# A nanobody on the helices of a tautomerase

The binder covers a largely helical surface of a tautomerase enzyme family protein, where charged side chains border a patch of small alanines. All structures and binding effects here are computed, and none has been checked by experiment.

Target sequence: MPLVRIDLNEGRSVEDLQRLSRGIHDAILAEYGIPERDYFHILTEHPRGQIVAQDAGLGFERAGGVVLIQIFTQGGRTQEAKQRLFAAVADELSAAGVAGEDVFIGYVENGAGDWSFGFGRAQYITGELAVPKK

Starting nanobody (VHH): QVQLAESGGGLVQAGGSLRLSCAASGRSSLRYAAGWFRQAPGKERDFVAGISRSAVNTYYADSVKGRFTITRDNYKNTLYLQMDSLKPEDTAVYYCKGPEESESGYTREDVWGQGTLVTVSS

Backbone model:
């Protein structure tokens, strides 16, 4: 399970937004081995001027094309697995038409017991869903 | 130094086909995510097709889906765009794009070719 929040500026078409979302999901599928339909994204477009994204010291300037990605998922992945995911997200988004400098990722961990997929049940705890092993 | 050189553009009648090539030299970036964009007169540069590092995933603009096919030959460090069932609205300068590879193996800034003109007559 990941829940993904995607914040970006207005101006992209619905097609571009769908392609961007698919690219992020394809990266997660490739690296984390989640079920194909374990796909929960929230895309939020913002009026220009409301996202502030500068540079923490990498030596480049961001225009209005930044895509801020928050990945919420249960812990248990290694540091190496997370780094592969970050690289895979940037790779898939590049293939989907998003420049690598515009891909900003924050990673937020919780526990397997912190998810309810519906019906008010914690399906990873009840055993109705298996926690992905990758 | 990464250089991308497109070729294969030209004049073709509607319904015809063309195959574009993009050759990379120097520190190659076409083995990572790479893509094709196009710019029609008076318009912005639009995404056409992209291919992931693994080549498992390909992405297409809705306007070309089912008609265009992106492929890559990692041995030749060359990206291809097969364009079938061409329409007059496909007329544009087509650009190849790929990232410059850093020493750590992650992608950095995009590198663009100079473009190749495709004209589709009715």
């Amino acid at each position: 399970m990941p829940l993904v929040r995607i914040d970006l500026n207005e101006g992209r078409s619905v097609e571009d937004l769908q392609r961007l979302s698919r690219g992020i999901h394809d990266a997660i599928l490739a690296e984390y081995g989640i079920p194909e339909r374990d796909y929960f994204h929230i895309l939020t477009e913002h009026p220009r001027g409301q996202i502030v994204a500068q540079d923490a010291g990498l030596g480049f300037e961001r225009a209005g094309g930044v895509v801020l990605i928050q990945i919420f998922t249960q812990g248990g992945r290694t540091q190496e697995a997370k780094q592969r995911l970050f690289a895979a997200v940037a790779d898939e988004l590049s293939a989907a038409g998003v420049a690598g400098e515009d891909v900003f990722i924050g990673y937020v961990e919780n526990g397997a017991g912190d998810w309810s997929f519906g019906f008010g049940r914690a399906q990873y705890i009840t055993g109705e869903l298996a926690v992905p092993k990758k | 130094q990464v250089q991308l050189a497109e070729s294969g553009g030209g004049l073709v009648q509607a319904g015809g086909s063309l195959r574009l090539s993009c050759a990379a030299s120097g520190r190659s970036s076409l083995r990572y995510a790479a893509g094709w964009f196009r710019q029609a007169p008076g318009k912005e540069r639009d995404f056409v097709a992209g291919i992931s590092r693994s080549a498992v995933n390909t992405y297409y603009a809705d306007s070309v889906k089912g008609r265009f096919t992106i492929t890559r030959d990692n041995y030749k460090n060359t990206l291809y765009l097969q364009m079938d069932s061409l329409k007059p609205e496909d007329t544009a300068v087509y650009y190849c794009k790929g990232p410059e590879e850093s020493e750590s193996g992650y992608t950095r800034e995009d590198v663009w070719g100079q473009g190749t003109l495709v004209t589709v007559s009715s």

Numbering runs sequentially along each chain, without an antibody scheme. Every substitution is in the binder and is made on the current lead, the best design so far.

## CDR2 and CDR3 along the helical face

Does combining p.Ile51Met, p.Arg53Lys and p.Arg108Ile improve binding? No, predicted binding is far worse. The binder's Arg53 makes a backbone hydrogen bond to target Asp91, whereas Lys53 only grazes it. Losing that bond may matter, since the contacts at 51 and 108 hardly change.

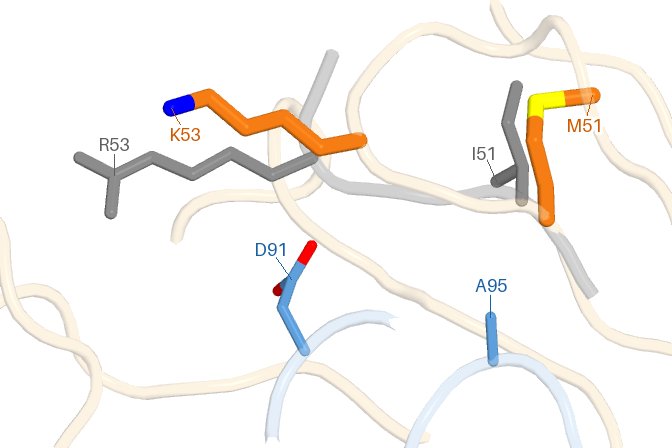
Substitutions p.Arg53Lys and p.Ile51Met near target Asp91 and Ala95, with old side chains gray, new ones orange and target residues blue. Throughout, dashed lines are the polar contacts of just the one model drawn; the text counts only contacts that most of the models share.

Does binding survive p.Ala55Ser, p.Pro99Ser and p.Glu109Ser intact? Yes, and it is predicted to improve, making this the current lead. None of the new serines holds a steady contact. Removing the binder's Glu109 may ease repulsion from target Glu101, which it brushed, but the contacts offer no clear explanation.

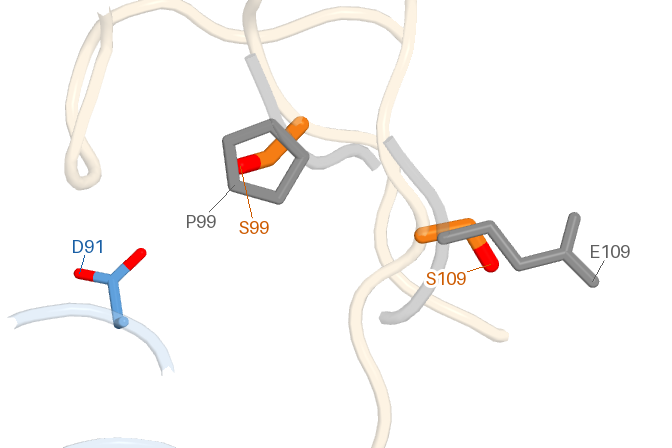
Substitutions p.Glu109Ser and p.Pro99Ser with target Asp91, the old binder overlaid on the new pose.

How would p.Arg53Glu with p.Tyr106Ile change the binder's engagement? It weakens modeled engagement. The binder's Glu53 makes a backbone hydrogen bond to target Glu92 but brings like charges together, while its Ile106 trades target Arg84 for Glu80. New salt bridges form elsewhere, yet binder Ala33 loses its backbone bond to target Asp91.

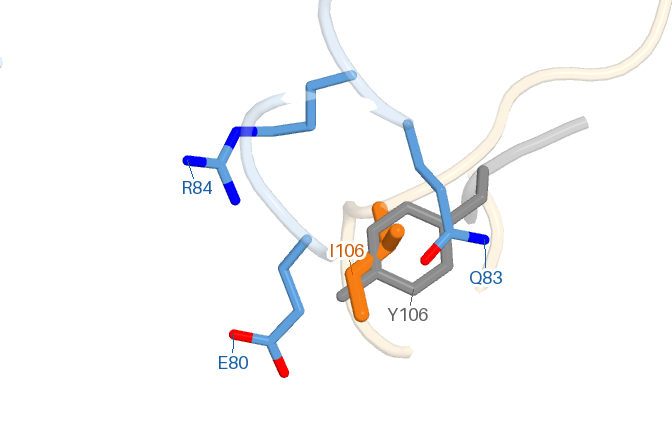
Substitution p.Tyr106Ile beside target Glu80, Gln83 and Arg84.

How would p.Arg53Gly, p.Ser54Arg and p.Arg108Tyr change the interaction? They are predicted to strengthen it, and all carry forward. The binder's Gly53 restores the backbone bond to target Asp91. Its Arg54 reaches target Ala30 and forms a salt bridge with Glu31, where serine had no steady contact, and binder Ser52 now hydrogen-bonds to target Glu92. Shifting the arginine along CDR2 may suit this acidic surface better, though no substitution is tested alone.

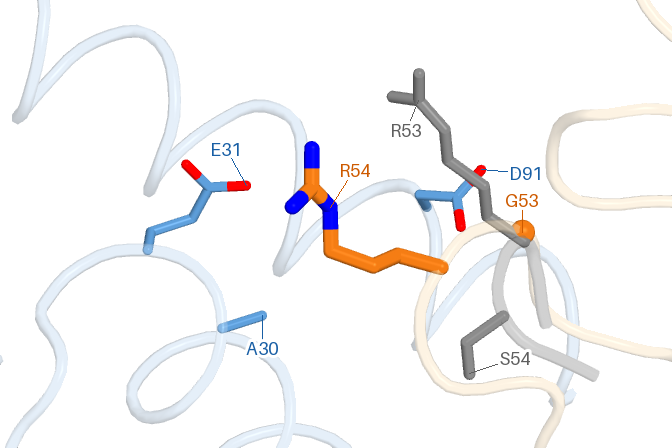
Substitutions p.Ser54Arg and p.Arg53Gly near target Ala30, Glu31 and Asp91, the old binder overlaid on the new pose.

Is binding preserved in the p.Ser55Arg, p.Tyr108Phe variant? No, predicted binding falls sharply. The binder's Arg55 rests against target Asp26 and Ala30, more contact than serine made, and neither aromatic residue at 108 touches the target steadily. These contacts leave the drop unexplained.

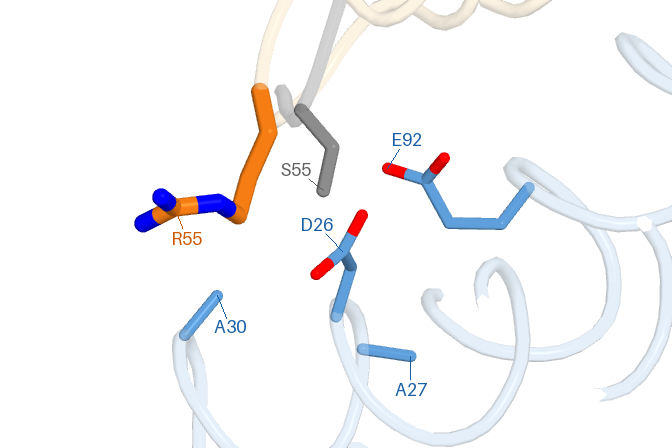
Substitution p.Ser55Arg among target Asp26, Ala27, Ala30 and Glu92.

## Around the alanine patch

The claim is that p.Gly50Leu with p.Thr58Ile makes a better binder: agree or disagree? Disagree; it is predicted to bind far worse, and no reliable pose emerges. In the current lead, Gly50 skims target Ala95 and Thr58 makes a backbone hydrogen bond to target Arg19. Leucine may be too bulky for so close an approach.

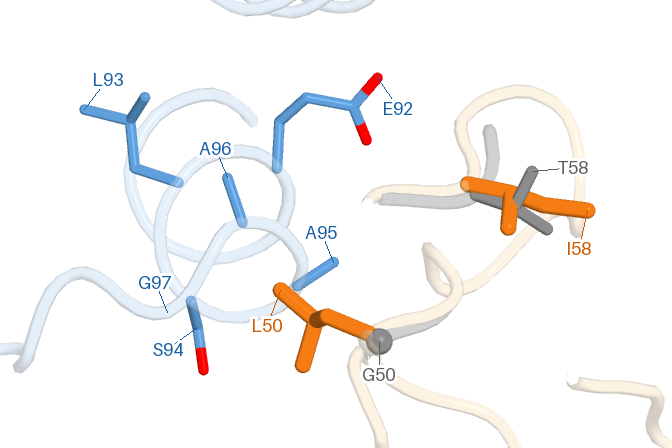
Substitutions p.Gly50Leu and p.Thr58Ile overlaid on the earlier pose, beside target Glu92 through Gly97.

Do p.Ala33Val, p.Ser52Asn and p.Tyr59Phe improve binding? No, the prediction is far worse and the placement uncertain. In the current lead, Ala33 nestles against target Asp91, Ser94 and Ala95, while binder Ser52 and Tyr59 hydrogen-bond to target Glu92. Phenylalanine lacks tyrosine's hydroxyl, and the other replacements add bulk, so any of them could disturb the fit.

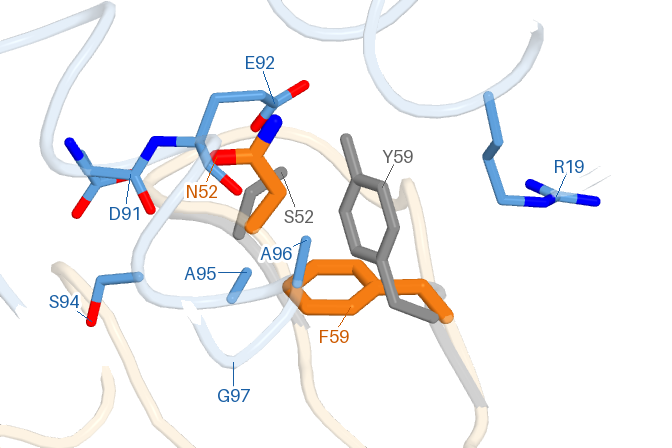
Substitutions p.Tyr59Phe and p.Ser52Asn overlaid on the earlier pose, near target Arg19, Glu92 and Ala95.

## The loops facing Asp91 and Glu92

Does binding survive p.Tyr32Arg, p.Tyr106Phe and p.Tyr108Glu intact? No, it weakens greatly in the model. The binder's Arg32 merely brushes target Asp91, as tyrosine did, and its Phe106 loses a faint contact with target Ala87. Binder Lys65 also loses its salt bridge to target Glu15. Adding glutamate near an acidic face may hurt, although the binder's Glu108 makes no steady contact.

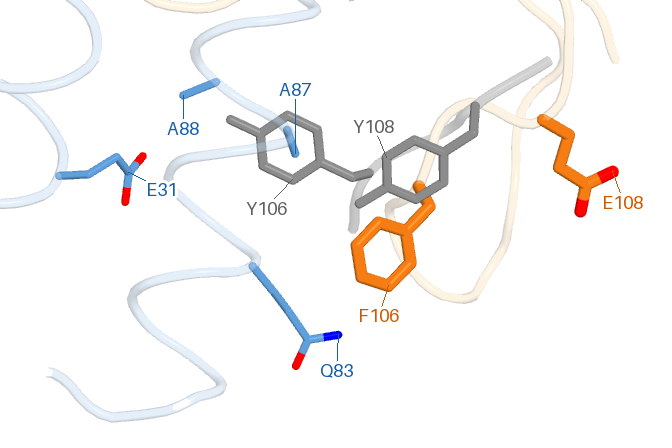
Substitutions p.Tyr106Phe and p.Tyr108Glu with target Glu31, Gln83, Ala87 and Ala88.

How would p.Gly53Arg, p.Ser99Pro and p.Tyr108Arg change engagement? These reversions weaken predicted engagement. The binder's Arg53 gives up the backbone bond to target Asp91, and its neighbor Arg54 loses the salt bridge to target Glu31. Positions 99 and 108 stay out of steady contact, which suggests that glycine at 53 helps CDR2 settle.

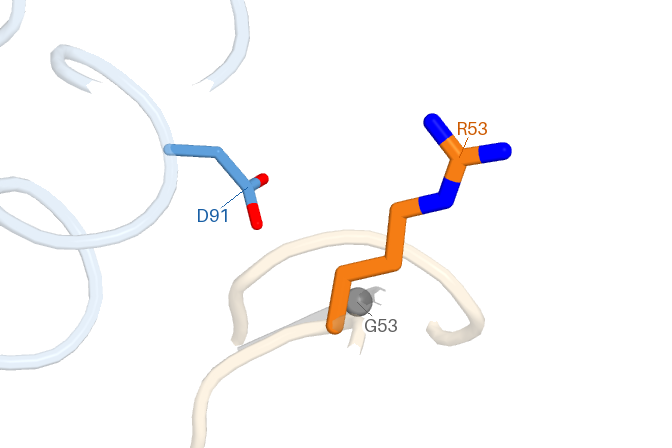
Substitution p.Gly53Arg beside target Asp91.

How would p.Ser52Arg, p.Ser55Thr and p.Tyr59His change the interaction? They are expected to weaken it severely, leaving no dependable pose. Both Ser52 and Tyr59 of the current lead hydrogen-bond to target Glu92. Arginine may be too long to replace the first, despite its complementary charge, and histidine too short to replace the second.

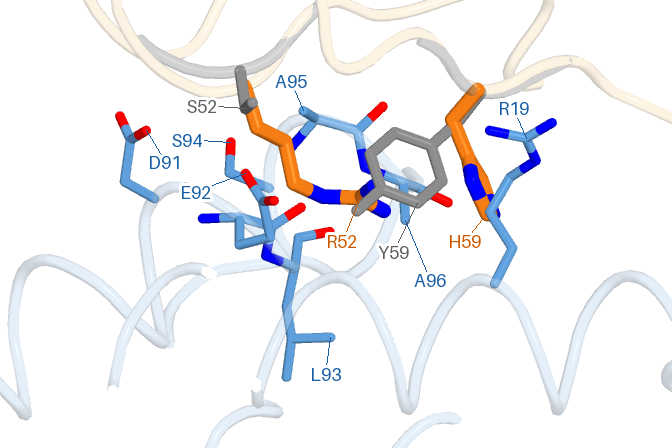
Substitutions p.Tyr59His and p.Ser52Arg overlaid on the earlier pose, near target Arg19, Glu92 and Ala95.

Is binding preserved with p.Ser28Ala, p.Arg54Lys and p.Tyr108Arg? No, predicted binding is reduced. The binder's Lys54 keeps the positive charge but loses arginine's contacts with target Ala30 and Glu31, perhaps through its shorter reach. Binder Arg108 gains a hydrogen bond to the backbone of target Ala87, while binder Asn57 loses its bond to target Asp26.

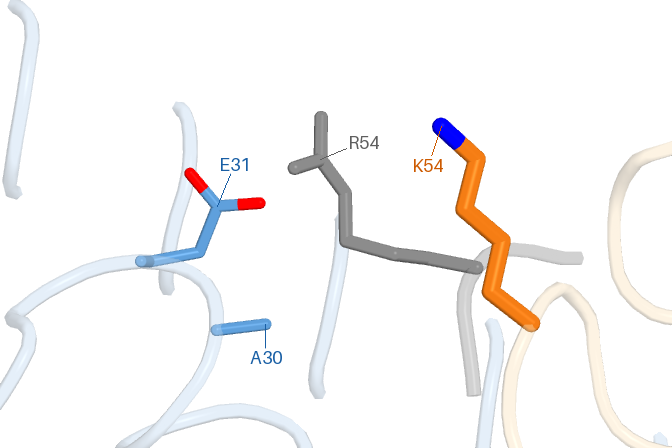
Substitution p.Arg54Lys near target Ala30 and Glu31.

## CDR3 and the neighboring loops

Is it fair to claim that p.Ala34Met with p.Thr107Gly makes a better binder? Yes, it is predicted to bind better and becomes the current lead. The binder's Met34 has no steady target contact, and its Gly107 just grazes target Ala87. The benefit may come from loops resettling: binder Tyr32 now lies against target Asp91, binder Arg54 forms a salt bridge with that aspartate, and binder Tyr106 meets target Glu80.

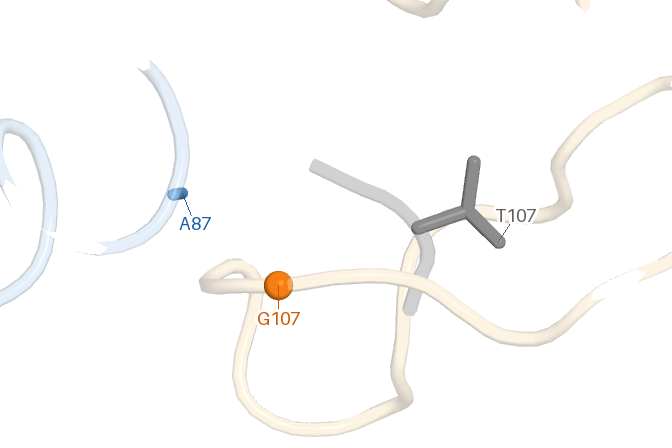
Substitution p.Thr107Gly near target Ala87, the old binder overlaid on the new pose.

Do p.Tyr32Asn, p.Gly50Leu and p.Tyr106Asp improve binding? No, predicted binding is far worse, and the binder docks differently. Position 32 leaves target Asp91, while position 106 abandons target Glu80, Gln83 and Arg84 for the backbone of target Gly49. The binder's Leu50 lies against target Ser94 and Gly97 through Ala99. Lost aromatic surface and crowding at 50 could both drive the shift.

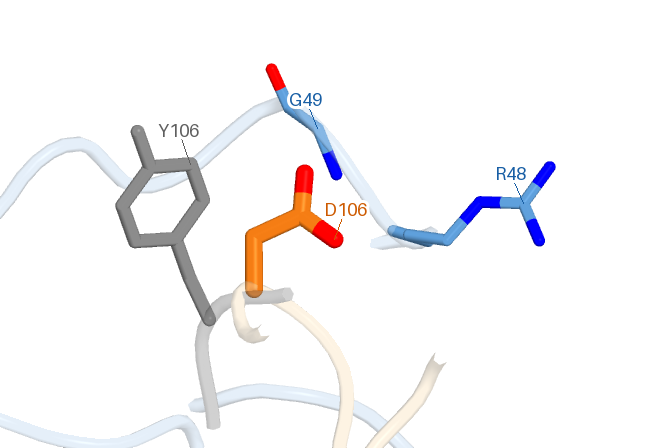
Substitution p.Tyr106Asp near target Arg48 and Gly49, the old binder overlaid on the new pose.

Does binding survive p.Asn57Ser, p.Tyr59Arg and p.Tyr108Leu intact? No, modeled binding is far weaker, with no trustworthy pose. In the current lead, Asn57 hydrogen-bonds to target Asp26 and Glu92, Tyr59 covers target Arg19, Ala95 and Ala96, and Tyr108 touches target Ala90. Serine may fall short of the acids, and arginine at 59 could repel the target's Arg19.

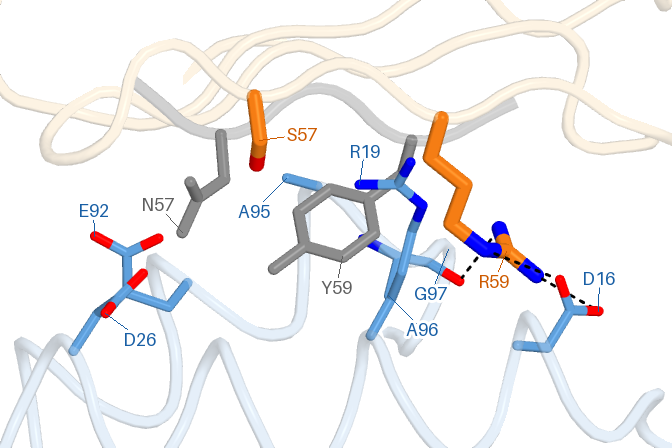
Substitutions p.Tyr59Arg and p.Asn57Ser near target Arg19, Asp26, Glu92 and Ala95.

How would p.Arg31Ile, p.Tyr106Phe and p.Tyr108Arg change engagement? They weaken it in the model. The binder's Arg108 gains a salt bridge to target Asp91 and a hydrogen bond to the backbone of Ala87. However, binder Phe106 loses target Arg84, and binder Gly53 loses its backbone bond to target Asp91. The new salt bridge may come at the expense of the existing fit.

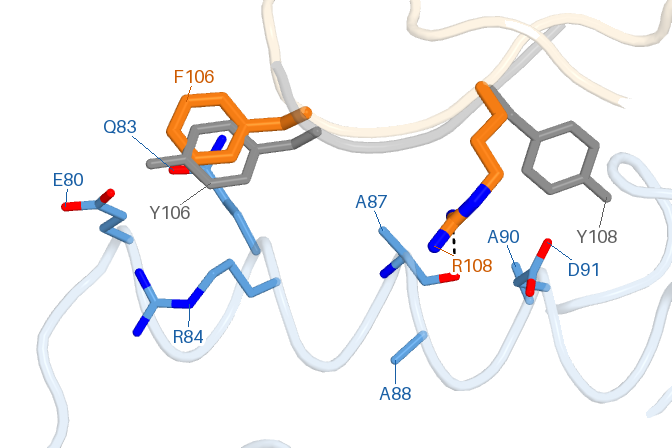
Substitutions p.Tyr108Arg and p.Tyr106Phe along target Glu80, Arg84, Ala87 and Asp91.

## What this target wants

The best design carries p.Ala34Met, p.Arg53Gly, p.Ser54Arg, p.Ala55Ser, p.Pro99Ser, p.Thr107Gly, p.Arg108Tyr and p.Glu109Ser. It is predicted to bind far better than the start, with a confidently modeled interface.

Final sequence: QVQLAESGGGLVQAGGSLRLSCAASGRSSLRYAMGWFRQAPGKERDFVAGISGRSVNTYYADSVKGRFTITRDNYKNTLYLQMDSLKPEDTAVYYCKGSEESESGYGYSDVWGQGTLVTVSS

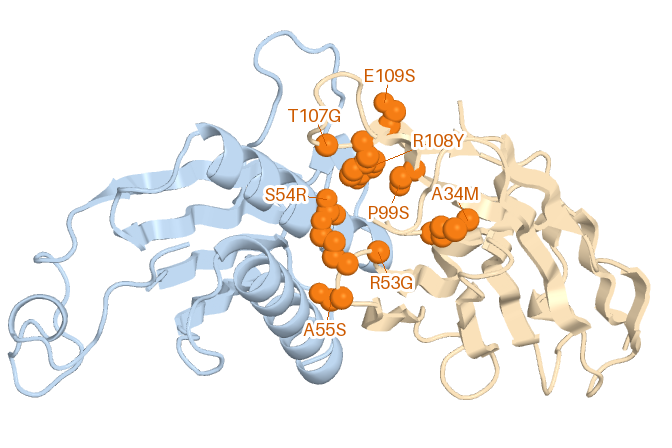
The final complex, with the target pale blue, the binder pale orange and side chains that differ from the start as orange spheres.

The predictions favor small binder residues at 33 and 53, whose backbones bond to target Asp91, and glycine at 50. They favor hydrogen-bonding side chains around target Glu92, namely the binder's Ser52, Asn57 and Tyr59, and arginine at 54 to bridge target Glu31 and Asp91. Binder Phe47 and Tyr59 cover target Ala95 and Ala96, while binder tyrosines 32, 106 and 108 lie along the helix from target Glu80 to Asp91.

Because substitutions come in groups, individual preferences remain inferences. The predictions argue against bulk at 50 or 52, replacing Tyr59 or Tyr106, and adding acidic side chains near this face. Extra positive charge is no guarantee either, and appears useful only where the surrounding hydrogen bonds survive.